# Substitutions in a minibinder against an outer membrane beta-barrel protein

The surface covered by this binder was a stretch of strands and loops, rich in glycine and in aromatic and aliphatic side chains, with the target's basic C-terminal tail at one edge. The target was an outer membrane protein beta-barrel domain-containing protein from the Bacteroidota/Chlorobiota group, and the 75-residue binder laid two helices across it.

Target sequence: MKKSLLMLFTILLISNVNAQEEEKYSKVDFALEGMAGIAFGKNFTSFNVGGPSLLLNVNQKVKIGFGALPSFYIRDGKTGAKLGVAPRLDIKNWVFFVPFYHFDTTDEWLWSVGVGYKFHKK

Starting binder: SELLFKLLQIELQIIGFKYAYKFQPLQKKIEKLEAKGPEDPDIKKEIKRLKKKEAKVLKDFFKEYGKVVVEVENL

A model of the two together, with the target as the first chain:
């Protein structure tokens, strides 16, 4: 039986058993936050918007995780759109991320480094 | 209200995915035509037409996205 949902459930169960040791970990958030960002890679510049993200709360101000990033980019002088996946570090409303993109025609991965801002948190 | 703020945040994400998915087919068509021979006058004309469509998709994206950002800023 090979289902990613079952594997995820099994991992969650094992984590709960191991978490019986009195150590505390930060809460995990599923985030649906709007943001705008810009990232740079090899001959690559992108405008990034927010997508679904899974974030671990390190403390009240800092989160770490990864998320999806719908992006509009210029690569080698050509415009494009692509869904990126990025590890990210959130410090208050600022997001520091490393978007990865897969280009089907060349079967290659491109990585980039960027910064974004989450709209409005008062 | 906090509910409205949350709904607008979700709307921003929807707009991002919506326009990325509108843009990608145009991009793929242009890439295909460029691989065939971009010096052919008929291929050049079609690429130019498709690039105008791409520009409109981006214009519409920034217009719609910007409207929602303004709504968030006014909360």
């Amino acid at each position: 039986m090979k289902k990613s949902l079952l594997m995820l459930f099994t991992i969650l169960l094992i984590s709960n058993v191991n978490a019986q040791e009195e150590e505390k970990y930060s809460k995990v958030d599923f985030a649906l936050e709007g943001m705008a960002g810009i990232a740079f890679g090899k001959n690559f510049t992108s405008f990034n918007v927010g997508g679904p993200s899974l974030l671990l709360n390190v403390n009240q101000k800092v989160k770490i995780g990864f998320g999806a990033l719908p992006s509009f980019y210029i690569r080698d002088g050509k415009t494009g759109a692509k869904l990126g996946v990025a590890p990210r570090l959130d410090i208050k409303n600022w997001v520091f991320f490393v978007p990865f993109y897969h280009f089907d025609t060349t079967d290659e991965w491109l990585w980039s480094v960027g910064v974004g801002y989450k709209f409005h948190k008062k | 209200s906090e509910l409205l703020f949350k709904l607008l945040q979700i709307e921003l994400q929807i707009i991002g995915f919506k326009y990325a998915y509108k843009f990608q087919p145009l991009q793929k068509k242009i890439e295909k035509l460029e691989a065939k021979g971009p010096e052919d006058p008929d291929i050049k004309k079609e690429i130019k037409r498709l690039k105008k469509k791409e520009a409109k998709v981006l214009k519409d994206f920034f217009k719609e996205y910007g409207k929602v950002v303004v709504e968030v800023e006014n909360l």

All structures and outcomes here were computed from models of the interface, and none was measured. Each mutant was made from, and compared with, the best design so far, the incumbent. Residues belong to the binder unless marked as the target's.

## 1. Q9->M

Q9->M left predicted affinity about the same. On helix 1, Q9 had only grazed target L32, E33, G34 and F119, whereas methionine settled against the last two. Nearby, L12 lost contact with target G34 and Q13 exchanged one backbone hydrogen bond for another, so gains and losses may have cancelled. The starting design remained the incumbent.

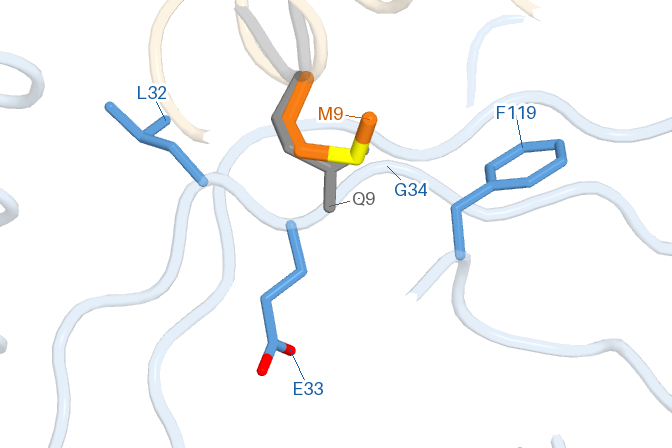
Q9->M is overlaid on the new pose, with the old side chain gray, the new one orange, and target L32, E33, G34 and F119 blue. Here and below, any dashes link polar atoms that lie close in one sampled model; a bond that most other predictions lack is treated as absent in the text.

## 2. Q13->L and L75->T

Together, Q13->L and L75->T were predicted to weaken binding greatly. Q13, on helix 1, had lain against target L32, E33, G50 and G51, hydrogen bonding to the backbone of target E33 and G51. The terminal L75 merely brushed target K122. The mutant could not be placed reliably on the target and was dropped. Leucine cannot make glutamine's side-chain hydrogen bonds, but neither substitution was tested alone.

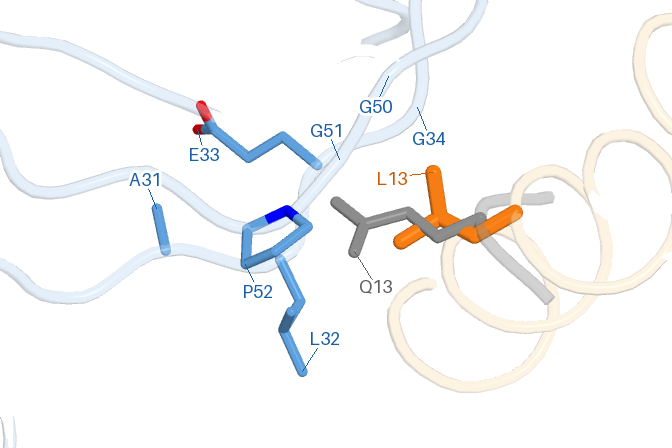
Q13->L is shown among target L32, E33, G50 and G51.

## 3. E34->Q

Predicted affinity fell sharply with E34->Q. This helix 1 glutamate had formed a salt bridge with target K78, which a neutral amide cannot do. The lost charge may have mattered, but with no dependable model of the mutant complex, the cause stayed uncertain. E34 was kept.

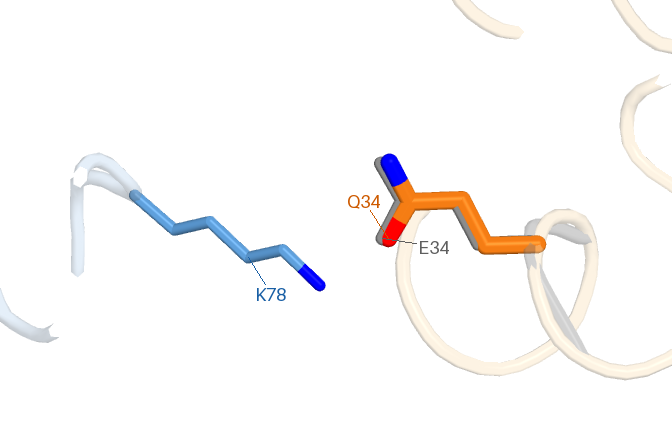
E34->Q is laid onto the earlier pose beside target K78.

## 4. Q13->K

Q13->K was computed to be highly unfavorable, and no trustworthy bound arrangement emerged. Despite the nearby acidic target E33, glutamine's hydrogen bonds had been to backbone. Lysine probably brought a charge that was hard to accommodate against target L32, G50 and G51.

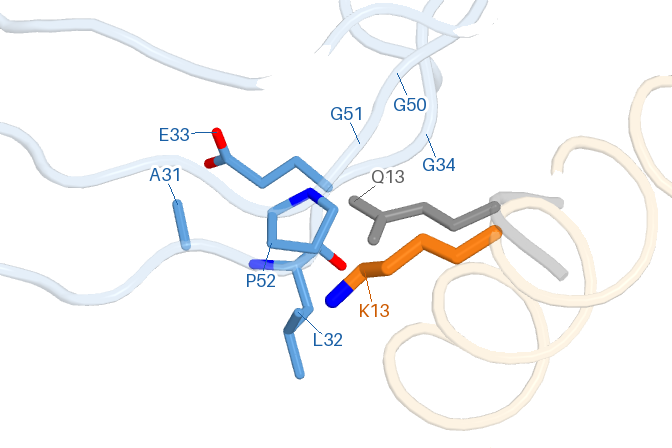
Q13->K is superimposed on the earlier pose near target L32, E33, G50 and G51.

## 5. Y19->M

The Y19->M mutant was predicted to bind about as well as the incumbent. The helix 1 tyrosine had scarcely reached target F72, while the more flexible methionine rested on target S71 and F72. Small losses elsewhere, including the packing of Q24 against target A81, may have offset this. The substitution was not kept.

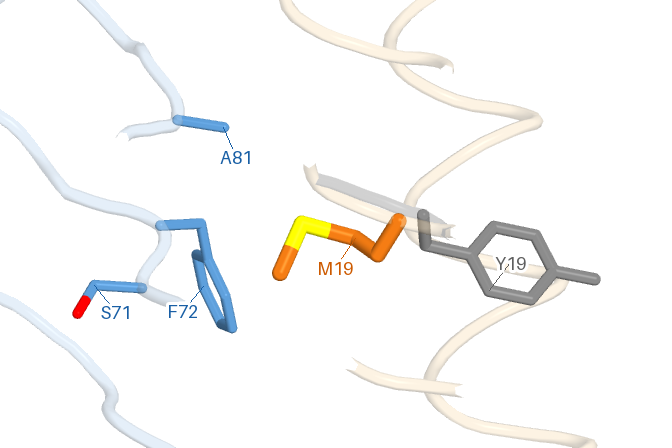
Y19->M appears with target S71, F72 and A81.

## 6. F5->D

F5->D was predicted to strengthen binding, and this mutant became the incumbent. Near the start of helix 1, phenylalanine had simply leaned on target H120. Aspartate contacted both target H120 and K121, hydrogen bonding to the histidine and to the lysine's backbone. A small acidic acceptor plausibly suited this basic tail better than a ring. Q9 and L75 also gained contacts with the tail, although L12 and Y65 lost their packing against target F119.

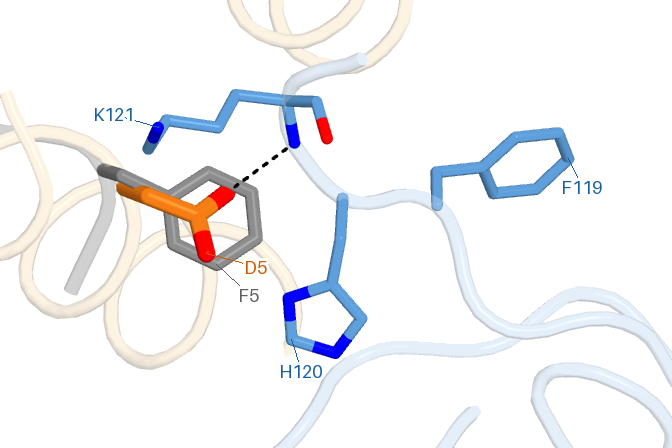
F5->D is shown beside target F119, H120 and K121.

## 7. Q9->T

With Q9->T, the design was predicted to bind far worse. In the new incumbent, Q9 touched target E33 and H120 and hydrogen bonded to the backbone of target G34 and F119. Short, branched threonine probably could not span that distance, though the mutant gave no reliable complex to inspect.

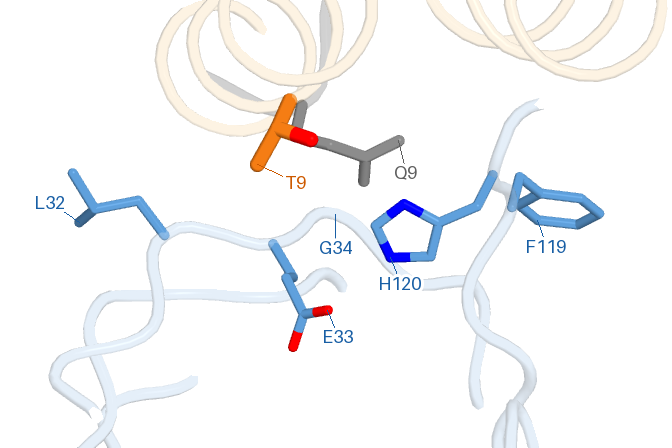
Q9->T is laid onto the earlier pose among target E33, G34, F119 and H120.

## 8. Q13->Y and Y65->L

Combining Q13->Y with Y65->L made predicted affinity fall steeply. Q13 had fitted against target G50 and G51 while bonding to the backbone of target E33. On helix 2, Y65 had touched target V49 and hydrogen bonded to the backbone of target M35. Crowding at position 13 or the missing hydroxyl at 65 could have been responsible, but the mutant's placement was too uncertain to tell.

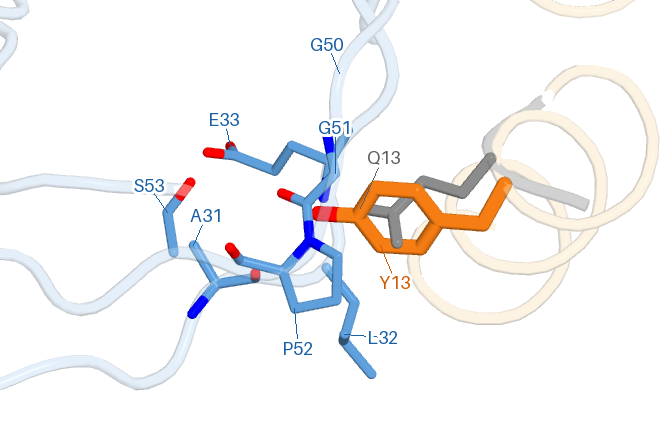
Q13->Y is overlaid on the earlier pose with target L32, E33, G50, G51 and P52.

## 9. I30->V

I30->V was computed to be favorable and was carried forward alongside D5. Neither isoleucine nor the smaller valine made a persistent contact with the target from this helix 1 position, so the contacts did not explain the gain.

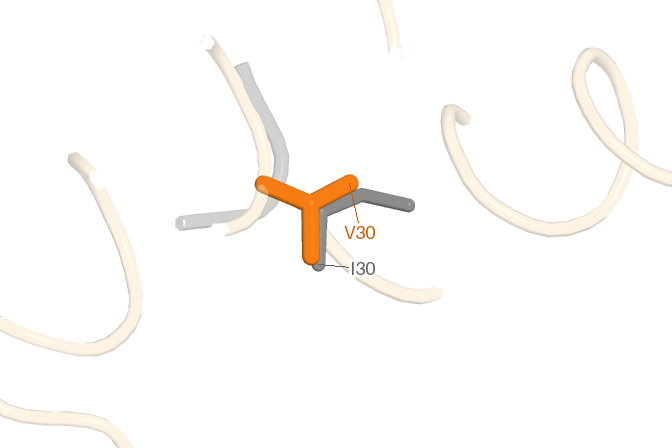
I30->V is shown with no target residue close enough to draw.

## 10. V70->E

V70->E made no appreciable difference to predicted binding. This helix 2 position had no lasting target contact before or after, which may explain why it tolerated a charge. The incumbent kept valine.

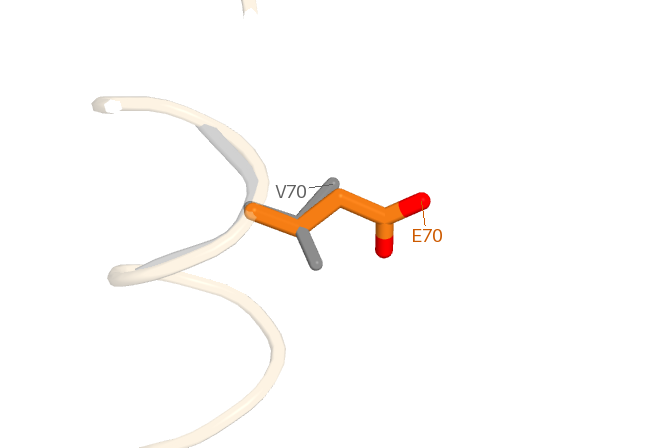
V70->E is pictured without target residues, as none lay nearby.

## 11. Q13->M and P25->K

Predicted affinity rose with Q13->M and P25->K, and both entered the incumbent. Methionine gave up the hydrogen bond to the backbone of target E33, kept the packing against target L32, E33, G50 and G51, and extended it to target P52. Position 25 had no stable target contact either way, but replacing proline may have steadied helix 1. Neither substitution could be credited alone.

Q24 also lost its packing against target A81, and E34 its salt bridge to target K78. That bridge was apparently dispensable here, which cast doubt on it as the whole explanation for E34->Q.

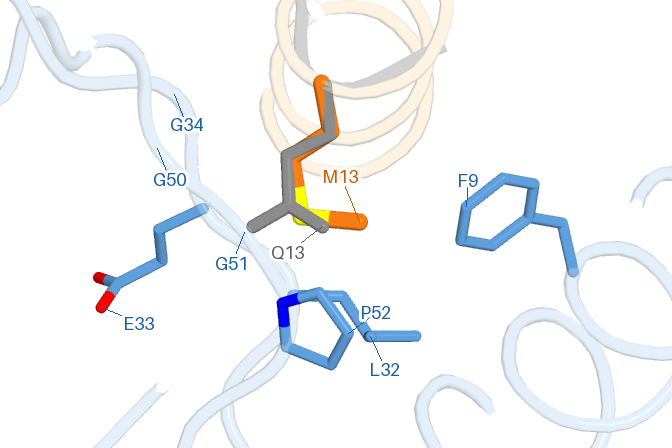
Q13->M is overlaid on the new pose among target L32, E33, G50, G51 and P52.

## 12. M13->N

M13->N was computed to be roughly neutral, so methionine stayed. Asparagine packed against only target L32 and G51 but restored the hydrogen bond to the backbone of target E33. The site seemed to accept either broad packing or a smaller footprint with a polar bond.

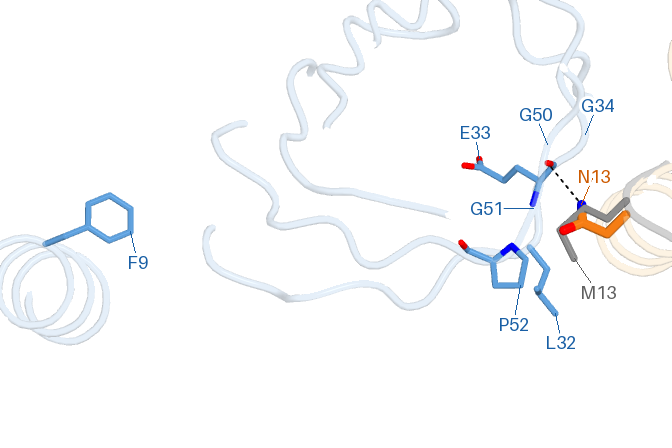
M13->N appears with target L32, E33, G50, G51 and P52.

## 13. K6->R

Predicted binding held steady with K6->R, which was not adopted. The helix 1 lysine had rested against target Q20, whereas arginine found no consistent partner, and the binder's A20 lost contact with target F72. Those contacts presumably contributed little.

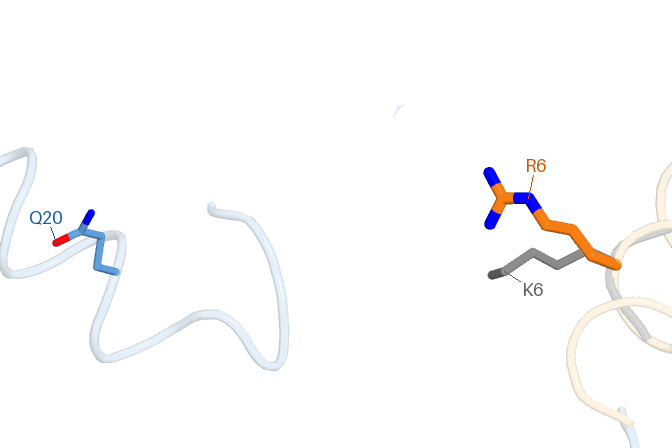
K6->R is shown near target Q20.

## 14. F61->Y

F61->Y was predicted to weaken binding. From helix 2, phenylalanine had nestled among target F47, V49 and F72. Tyrosine lost the first of these, while Y65 slipped off target V49 and the binder's V72 off target F119. The added hydroxyl likely suited this hydrophobic patch poorly and disturbed packing further along the helix.

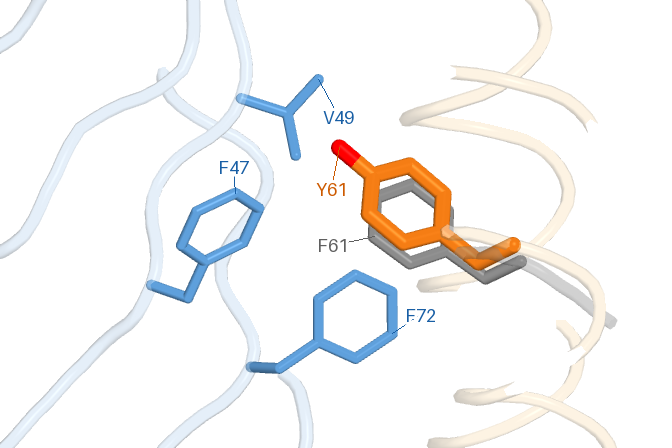
F61->Y is drawn against target F47, V49 and F72.

## 15. E2->R

E2->R left predicted affinity essentially unchanged. Glutamate had formed a salt bridge with target K121, which arginine hardly touched. An ion pair at the tip of helix 1 may have been worth little in competition with water. E2 was retained.

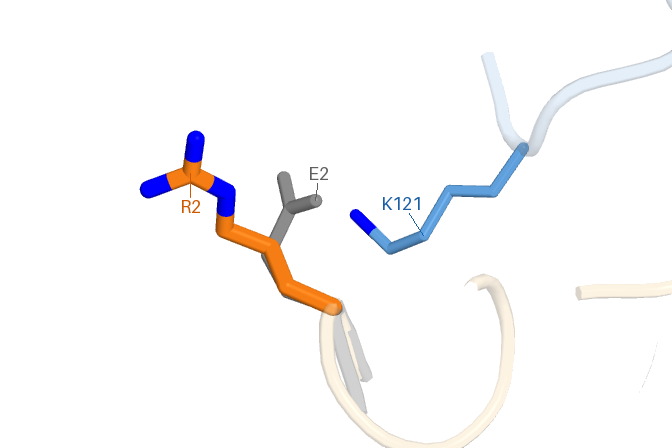
E2->R is shown beside target K121.

## 16. Q9->T and L12->F

The pair Q9->T and L12->F was computed to be strongly unfavorable. Threonine still touched target E33 but lost target H120 and the backbone hydrogen bonds to target G34 and F119. One helical turn along, F12 kept leucine's contact with target G34 and added target F119. E2 and M13 also shed some packing. Since Q9->T alone had been very damaging in an earlier incumbent, it was the likelier cause.

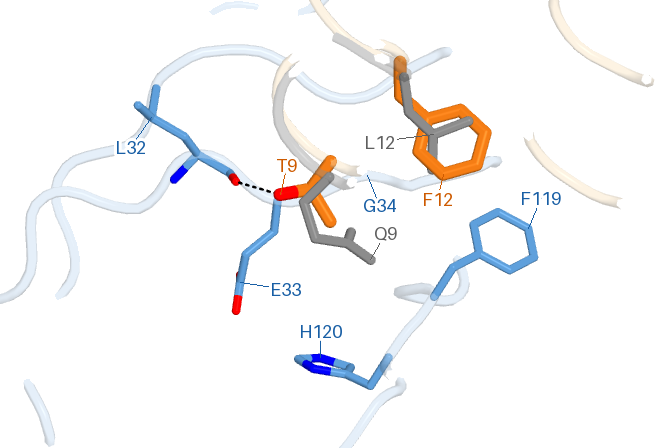
Q9->T and L12->F appear with target E33, G34, F119 and H120.

## 17. F23->Q and F62->Y

The mutant carrying F23->Q and F62->Y was predicted to bind much worse. F23, on helix 1, had covered target F72, T79, G80 and A81, while F62, on helix 2, met target F47. Both substitutions added polarity where nonpolar rings had packed, a plausible cost, but no credible complex was obtained and their effects could not be separated.

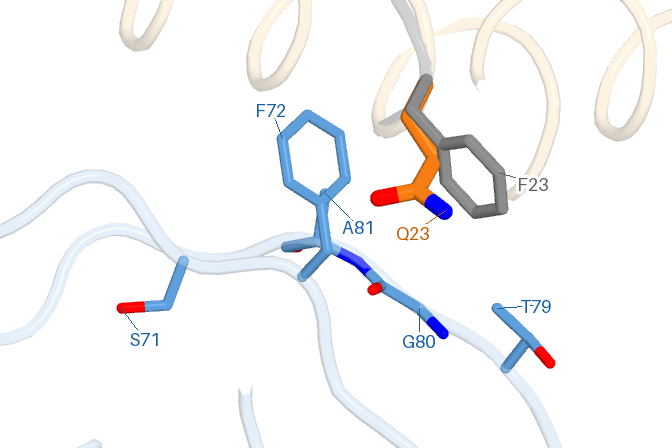
F23->Q is laid onto the earlier pose beside target F72, T79, G80 and A81.

## The resulting design and what the target wants

The best design carried F5->D, Q13->M, P25->K and I30->V. Its interface was modelled with confidence, and it was predicted to bind far better than the start.

Final binder: SELLDKLLQIELMIIGFKYAYKFQKLQKKVEKLEAKGPEDPDIKKEIKRLKKKEAKVLKDFFKEYGKVVVEVENL

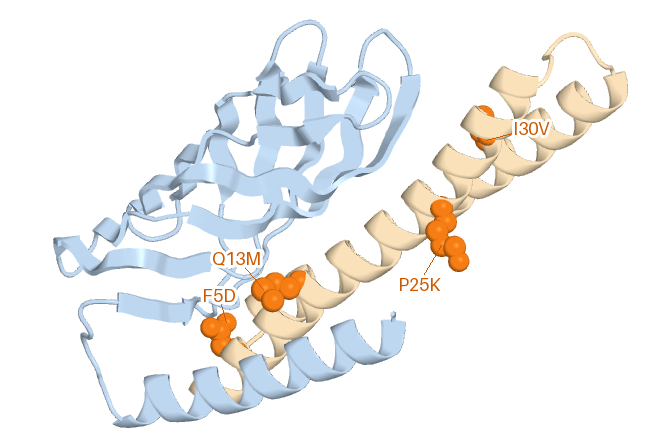
The final complex is shown with the target pale blue, the binder pale orange and the changed side chains as orange spheres.

The predictions favored hydrogen bonding near the target's tail: aspartate at position 5 for target H120 and K121, and a long side chain at 9, where glutamine reached the backbone of target G34 and F119. Methionine was tolerated at 9 in the starting design. At 13, facing the target's glycine-containing loops, they favored uncharged methionine or asparagine, both tested with lysine replacing proline at 25. Valine at 30 helped for reasons the contacts did not reveal.

Over the target's strands, the models favored keeping nonpolar rings, most clearly F61 against target F47, V49 and F72, with F23 and F62 supported only as a pair. F17, Q24, Q27 and Y65 also formed part of the interface but were never varied alone. The substitutions to avoid, by these predictions, were threonine at 9, lysine at 13, glutamine at 34 and tyrosine at 61, while leucine and tyrosine at 13 remained suspect.